Student: The target is a bacterial FeoA domain protein: MVPLTLIKPNRRCKVRASRGRHRHRNEALGFVPGEVLTIIQSDQGNLIVSLKDSRYALNKDQANSILVEDFDEHA

The starting nanobody, numbered sequentially, is: QVQLVESGGGSVQAGGSLRLSCAASGNTSSILSMGWFRQAPGKEREGVAALVRGFGITYYADSVKGRFTVSLDNAKNTVYLQMNSLKPEDTALYYCAAGDNVVNIEDIREEDFDYWGQGTQVTVSA

Backbone model:
């Protein structure tokens, strides 16, 4: 499992944990273990993601605080 | 730890233009989004326009699309709201807001913004 900042755009990934000072806000918005998201764009560590029916912007500190697993990984 | 100071408010006749400015100071490197809200007398505060730093993303309330433009001067940490074709219903107290966390980019929501200015009055006379 890796920080969300390491996932390539247009790949699905699954949230495994959230850490640091952004944890409470990230979890309140639905970035909780088991949730699936897609990276739409990245720029200098900042991300645009799709989660459920909405798009969100995350700064790089927020993105690094979300630990994910590549959903498209080999079985 | 982020301070926002609005300026540029005033009175203008309908059809006129105003440009609001909001200078950010303090720990500005963490700011992800900046935007503008407004509150007219007797109404709830509503989102007007916002942007996400670094992506060229701007988004607007339907009522101001095509008339208002939000922009950012990164060197000055200053967000602007260019208001054209002003109408009396644009009369409101305009607030600058900034968020340093996750923000929904499809809807301008108060809960996504952590820091707020004191507001600048815009009055549009018929």
């Amino acid at each position: 499992m890796v920080p969300l900042t390491l996932i390539k755009p247009n790949r699905r990934c699954k949230v495994r944990a959230s850490r640091g000072r952004h944890r409470h806000r990230n979890e309140a918005l639905g970035f909780v273990p088991g949730e699936v998201l897609t990276i739409i764009q990245s720029d200098q560590g900042n991300l645009i993601v799709s989660l459920k029916d909405s798009r969100y912007a995350l700064n790089k500190d927020q993105a690094n605080s979300i630990l994910v697993e590549d959903f498209d990984e080999h079985a | 730890q982020v301070q926002l100071v609005e300026s540029g408010g005033g009175s203008v006749q309908a059809g006129g233009s105003l440009r609001l400015s909001c200078a950010a100071s303090g720990n500005t490197s963490s700011i992800l989004s900046m935007g503008w809200f407004r509150q007219a007398p007797g109404k709830e505060r509503e989102g007007v326009a916002a942007l996400v730093r670094g992506f060229g993303i701007t988004y607007y309330a339907d009522s101001v699309k095509g008339r208002f433009t939000v922009s950012l001067d990164n060197a000055k940490n200053t967000v602007y709201l260019q208001m054209n074709s002003l109408k009396p219903e644009d009369t409101a107290l305009y607030y600058c807001a900034a968020g340093d966390n996750v923000v929904n980019i499809e809807d301008i929501r108060e809960e996504d913004f952590d820091y707020w200015g004191q507001g600048t009055q815009v009055t549009v006379s018929a």

Tutor: All structures and effects on binding here are inferred from computer predictions, not measured.

Student: The first candidate is S30A, in the binder's CDR1, where serine grazes the target's Asn59. What happens?

Tutor: Predicted affinity is essentially unchanged. Alanine grazes Asn59 too, so the hydroxyl seems unimportant. The parent sequence stays.

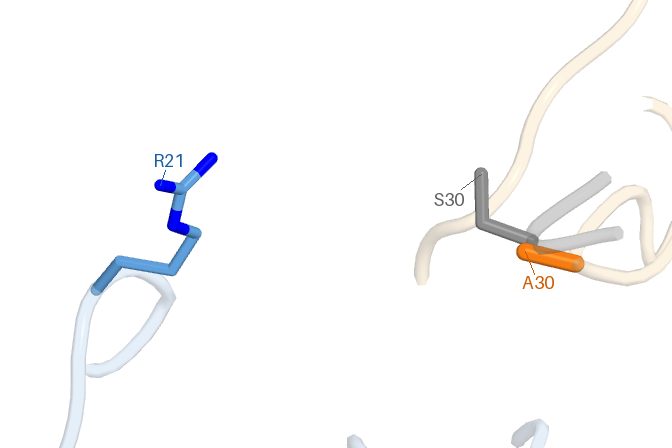
S30A near target Arg21, with the old side chain gray, the new one orange and target residues blue. Here and below, any dashes link polar atoms that lie close in one sampled model; the description keeps to bonds found in a majority of the models.

Student: What about L32E with V102H? Binder Leu32 touches target Ala57, Leu58 and Asn59, while Val102, in CDR3, meets target Leu29, Phe31, Tyr56 and Leu58.

Tutor: The pair is predicted to weaken binding, and the nanobody cannot be placed reliably. Polar groups probably suit these largely hydrophobic surroundings poorly, though either substitution could be responsible.

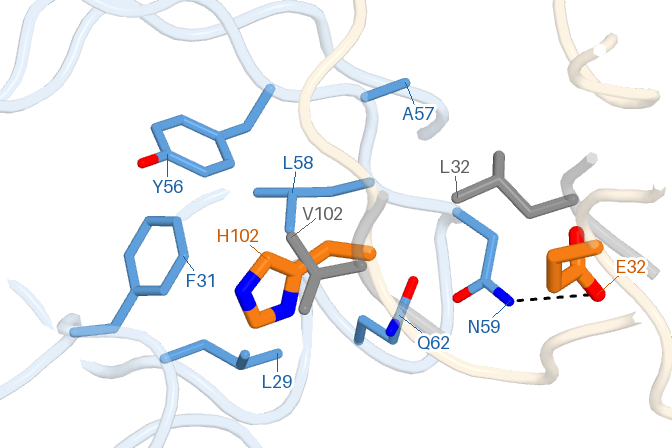
L32E and V102H with target Leu29, Phe31, Tyr56 and Ala57 to Asn59.

Student: And N101R? Binder Asn101 lies against target Arg25 and hydrogen-bonds to Gln62.

Tutor: It is predicted to be tolerated, without gain, so it is not kept. The arginine sits near the like-charged Arg25, which loses its salt bridge to binder Asp114. A new contact between binder Val102 and Gln62 may compensate.

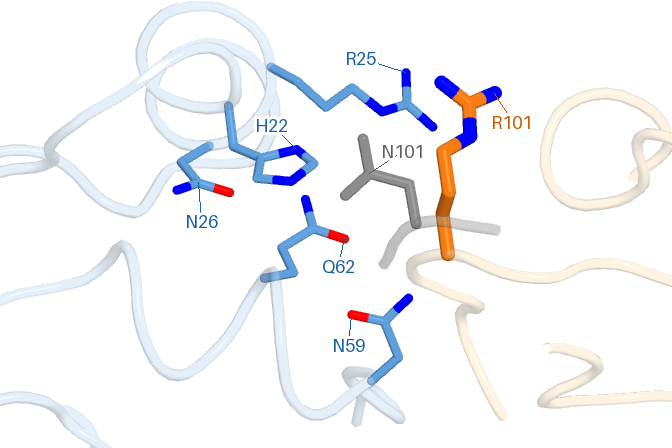
N101R with target His22, Arg25, Asn26, Asn59 and Gln62.

Student: How does F55I with I105E fare? Binder Phe55, in CDR2, covers target Gln41 to Asp43 and Asn46 to Ile48. Ile105 touches target Ile48 and Arg55, pairing backbones with the latter.

Tutor: This candidate is a far poorer predicted binder, with no dependable docking arrangement. Losing the ring, putting a charge beside Ile48, or both could explain it.

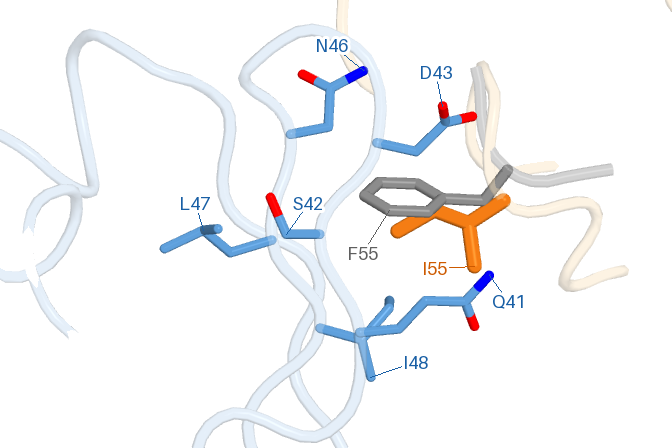
F55I with target Gln41 to Asp43 and Asn46 to Ile48.

Student: What does D100E do? Binder Asp100 hydrogen-bonds through its backbone to target Asn59.

Tutor: It is predicted to strengthen binding and joins the parent sequence. That bond persists while the surroundings shift: binder Asn101 trades its Arg25 contact and Gln62 bond for backbone pairing with Asn59, and binder Asp112 forms a salt bridge with Arg25. The benefit may therefore be indirect.

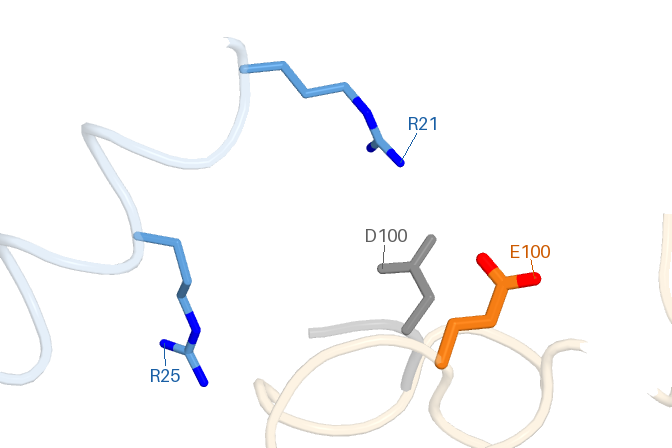
D100E with target Arg21 and Arg25.

Student: And I57T, where the binder's isoleucine rests against target Ile48?

Tutor: Predicted affinity is lower. Threonine hardly reaches Ile48, suggesting that the larger, nonpolar side chain covers it better.

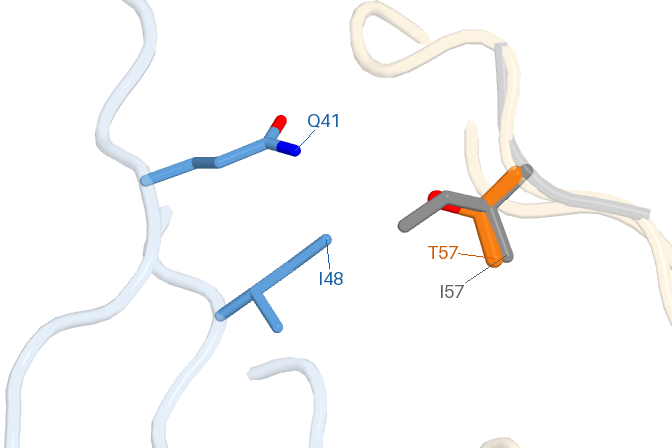
I57T with target Gln41 and Ile48.

Student: What about D112Y, replacing the binder aspartate that pairs with target Arg25?

Tutor: The candidate is predicted to bind about as well, and the parent sequence stays. Tyrosine leans on target Leu29, perhaps offsetting the lost salt bridge.

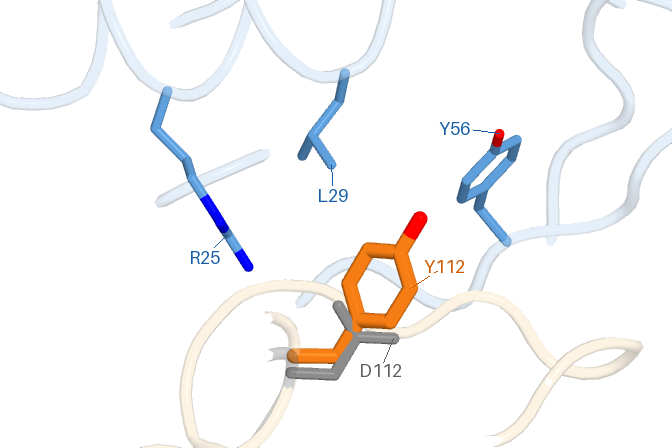
D112Y with target Arg25, Leu29 and Tyr56.

Student: How about I105H? Binder Ile105 lies along target Arg55, their backbones hydrogen-bonded.

Tutor: That is predicted to be severely damaging, and the binding geometry becomes uncertain. A polar ring may fit badly where the backbones must approach closely. Both histidine here and glutamate earlier replace an aliphatic side chain with a polar one.

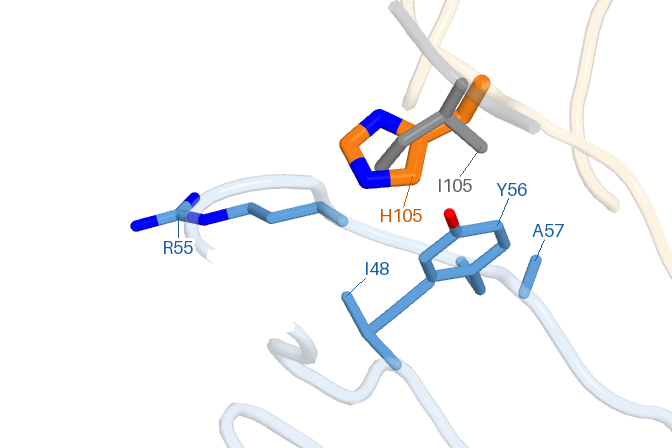
I105H with target Ile48 and Arg55 to Ala57.

Student: And E106K? Binder Glu106 touches target Ser54 and forms a salt bridge with Arg55.

Tutor: Predicted affinity hardly moves, so it is not adopted. Lysine only skims Arg55, while binder Ile105 gains contact with target Ile48 and Tyr56. The salt bridge appears dispensable.

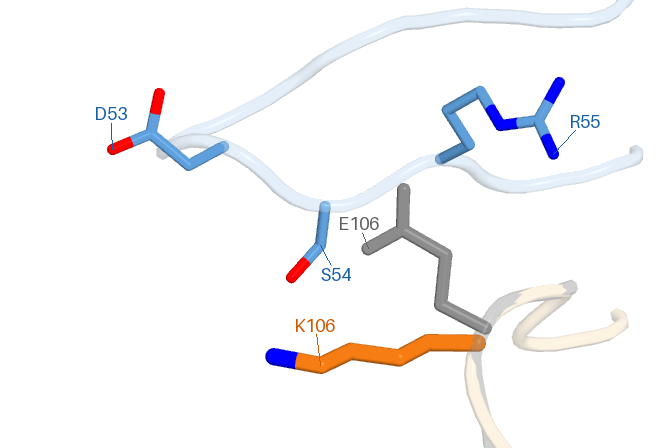
E106K with target Asp53, Ser54 and Arg55.

Student: Suppose E106K, at that salt bridge, comes with F55Q, at the binder ring covering the target strands around Asn46?

Tutor: Together they are predicted to weaken binding greatly, leaving no trustworthy placement. Since E106K alone is neutral, suspicion falls on F55Q or the combination.

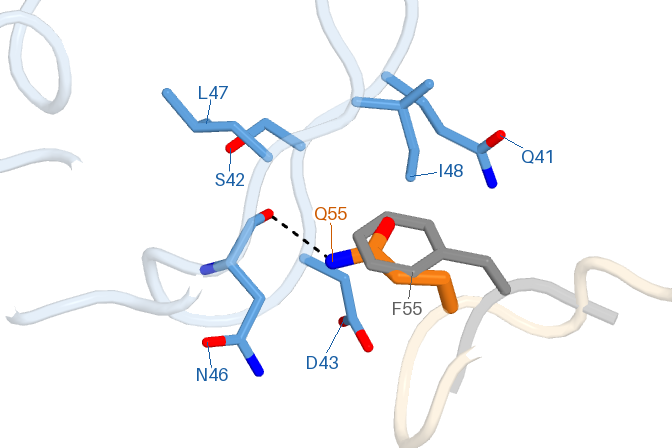
F55Q with target Gln41 to Asp43 and Asn46 to Ile48.

Student: What does F55A do at that same patch?

Tutor: It gives a poorer predicted binder. Alanine merely brushes target Gln41 and Asp43, and is presumably too small to cover the surface.

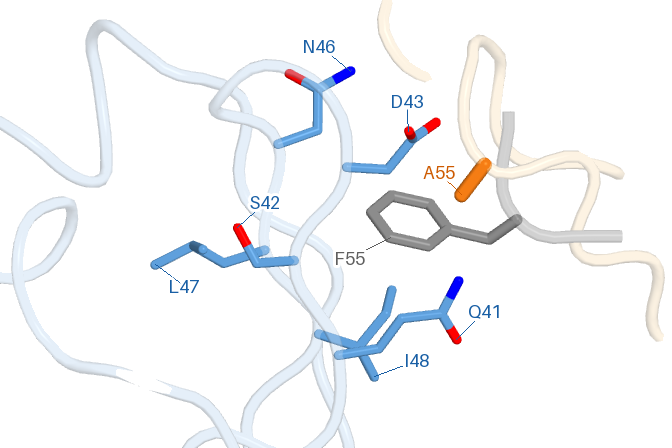
F55A with target Gln41 to Asp43 and Asn46 to Ile48.

Student: And F55Q by itself, replacing the same ring?

Tutor: It is predicted to bind worse, though less drastically than with E106K. Glutamine touches target Ile48 and hydrogen-bonds to the Asn46 backbone, which apparently cannot replace the ring's broad contact.

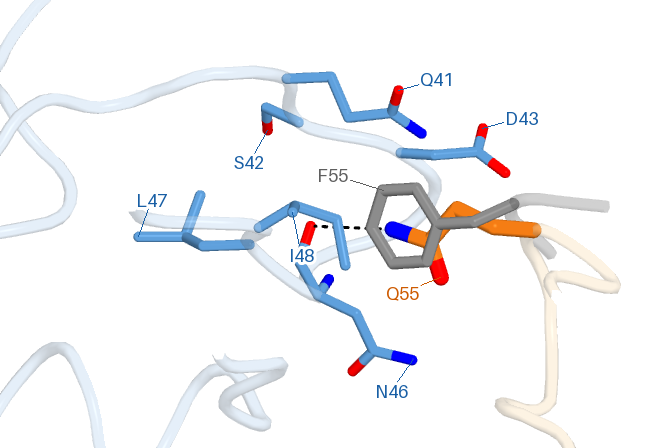
F55Q alone, with target Gln41 to Asp43 and Asn46 to Ile48.

Student: How does F55N fare there?

Tutor: Predicted affinity is lower. Asparagine retains the Ile48 contact but gives up the rest. Every replacement tried is consistent with this patch preferring a broad aromatic face, and Phe55 stays.

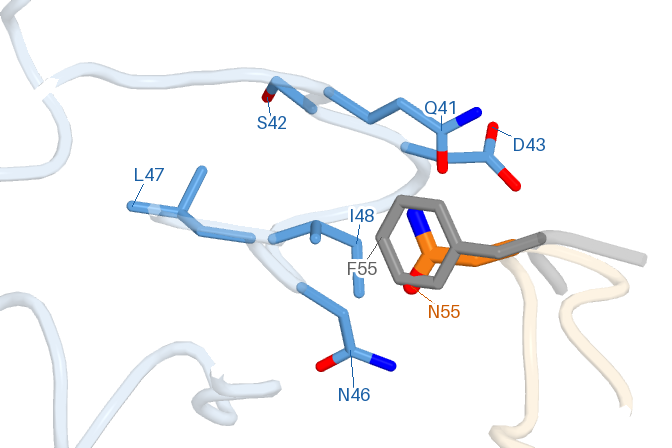
F55N with target Gln41 to Asp43 and Asn46 to Ile48.

Student: What about L32W with N101F? Binder Leu32 touches target Ala57 to Asn59, and Asn101 hydrogen-bonds to Asn59.

Tutor: The pair is predicted to be advantageous, and both enter the parent sequence. Tryptophan keeps leucine's contacts, adds target Asn46 and Gln62, and hydrogen-bonds to the Ala57 backbone. Phenylalanine settles against target His22 and the helix bearing Arg25, Asn26 and Leu29. Both rings probably bury more surface, but their contributions cannot be separated.

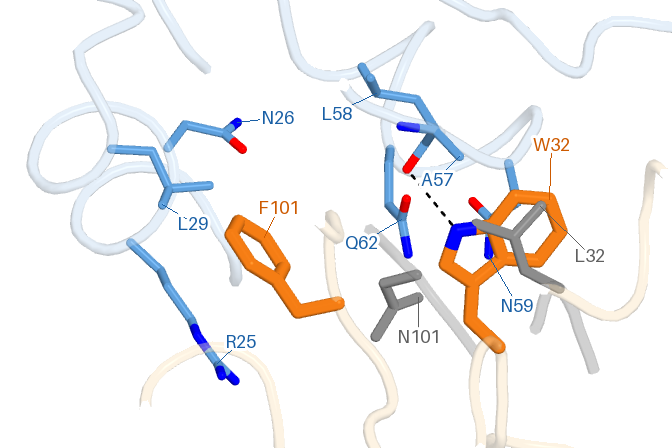
L32W and N101F with target Arg25, Asn26, Leu29, Ala57 to Asn59 and Gln62.

Student: Then F101V, replacing the binder ring on that helix?

Tutor: It is predicted to weaken binding. Valine keeps target His22 and Arg25 and touches Gln62, but misses Asn26 and Leu29. Reach seems to matter here as well as hydrophobicity.

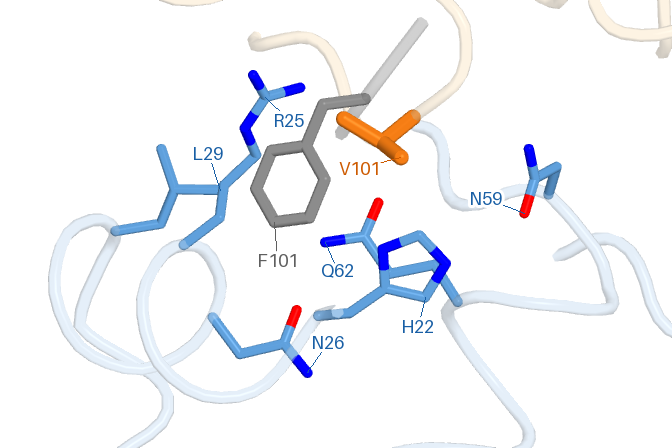
F101V with target His22, Arg25, Asn26, Leu29, Asn59 and Gln62.

Student: And G54N with N104E? Binder Gly54 grazes target Asp43 and Asn46, while Asn104 hydrogen-bonds to target Ser54 and touches Tyr56.

Tutor: This candidate is predicted to bind far worse. Both positions keep their contacts, although binder Glu106 loses its close fit against target Ser54 and Arg55. The contacts do little to explain so large a drop.

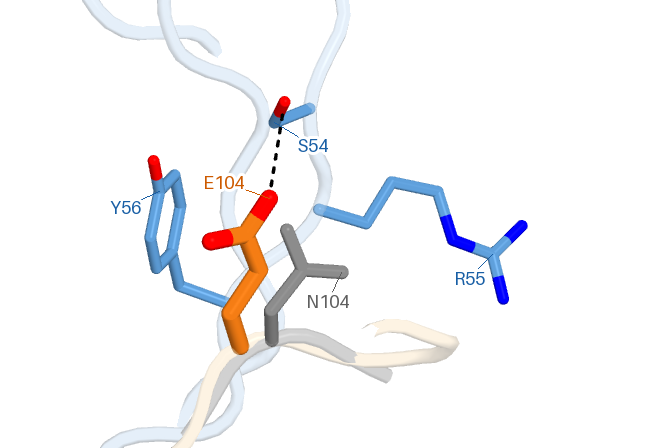
N104E with target Ser54, Arg55 and Tyr56.

Student: What about N104E alone, beside target Ser54 and Tyr56?

Tutor: Predicted affinity falls, but less steeply, implying that G54N adds to the pair's cost. Glutamate still bonds to Ser54 and touches Tyr56. Its charge or extra length may be unwelcome, though the contacts do not settle this.

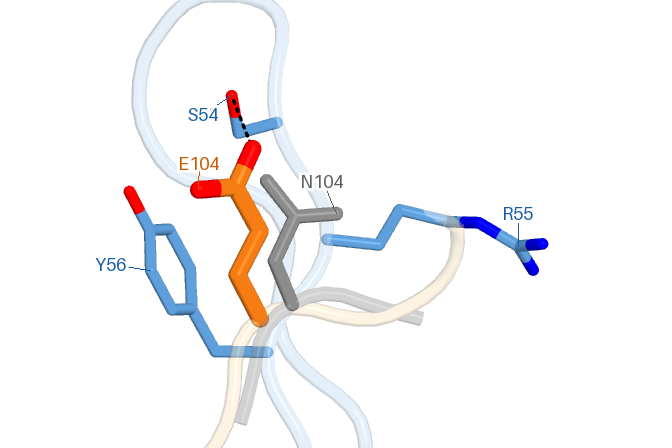
N104E alone, with target Ser54, Arg55 and Tyr56.

Student: And V102I? Binder Val102 now sits among target Leu29, Tyr56, Leu58 and Gln62.

Tutor: It makes a better predicted binder and is kept. Isoleucine holds those contacts and reaches target Phe31, so its extra carbon probably fills the hydrophobic pocket more completely.

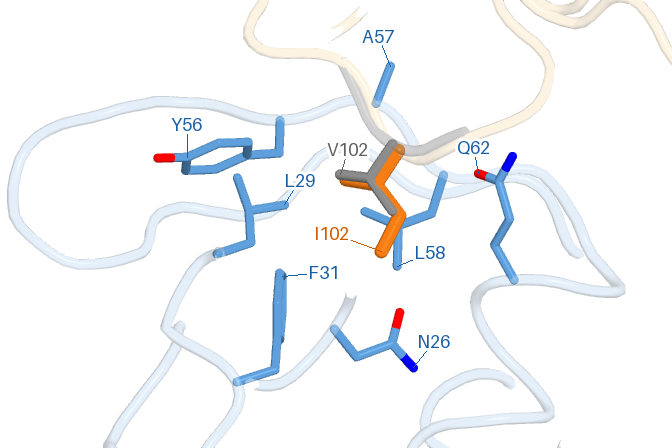
V102I with target Asn26, Leu29, Phe31, Tyr56 to Leu58 and Gln62.

Student: Which design is best overall?

Tutor: The one carrying L32W, D100E, N101F and V102I, which is predicted to bind far better than the starting nanobody: QVQLVESGGGSVQAGGSLRLSCAASGNTSSIWSMGWFRQAPGKEREGVAALVRGFGITYYADSVKGRFTVSLDNAKNTVYLQMNSLKPEDTALYYCAAGEFIVNIEDIREEDFDYWGQGTQVTVSA

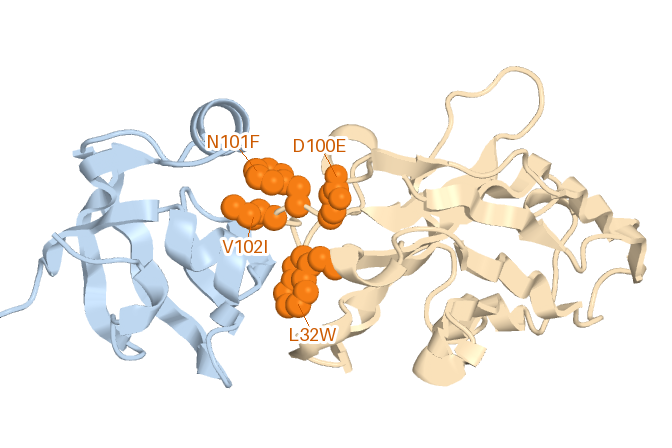
The final complex, with the target pale blue, the binder pale orange and side chains that differ from the start as orange spheres.

Student: So what does this target want from a binder?

Tutor: The predictions favor nonpolar coverage around a backbone pairing. In CDR3, binder Val103 and Ile105 hydrogen-bond along the target strand at Ala57 and Arg55, while Ile102 fills the pocket lined by target Leu29, Phe31, Tyr56 and Leu58. Aromatic rings suit the surrounding surfaces: binder Phe55 over the strands near Asn46, Phe101 against the Arg25 helix, and Trp32, tested only alongside Phe101, by Ala57 to Asn59. Binder Ile57 covers target Ile48, and glutamate is preferred to aspartate at binder position 100.

The predictions disfavor smaller or polar replacements at binder positions 55 and 57, valine in place of Phe101, histidine at 105, glutamate at 104 and probably asparagine at 54. Polar residues at 32 and 102, and glutamate at 105, are suspect, though tested only in pairs. The salt bridges from binder positions 106 and 112 appear individually expendable, so side chains that fit the hydrophobic surface look more valuable than those charge pairs.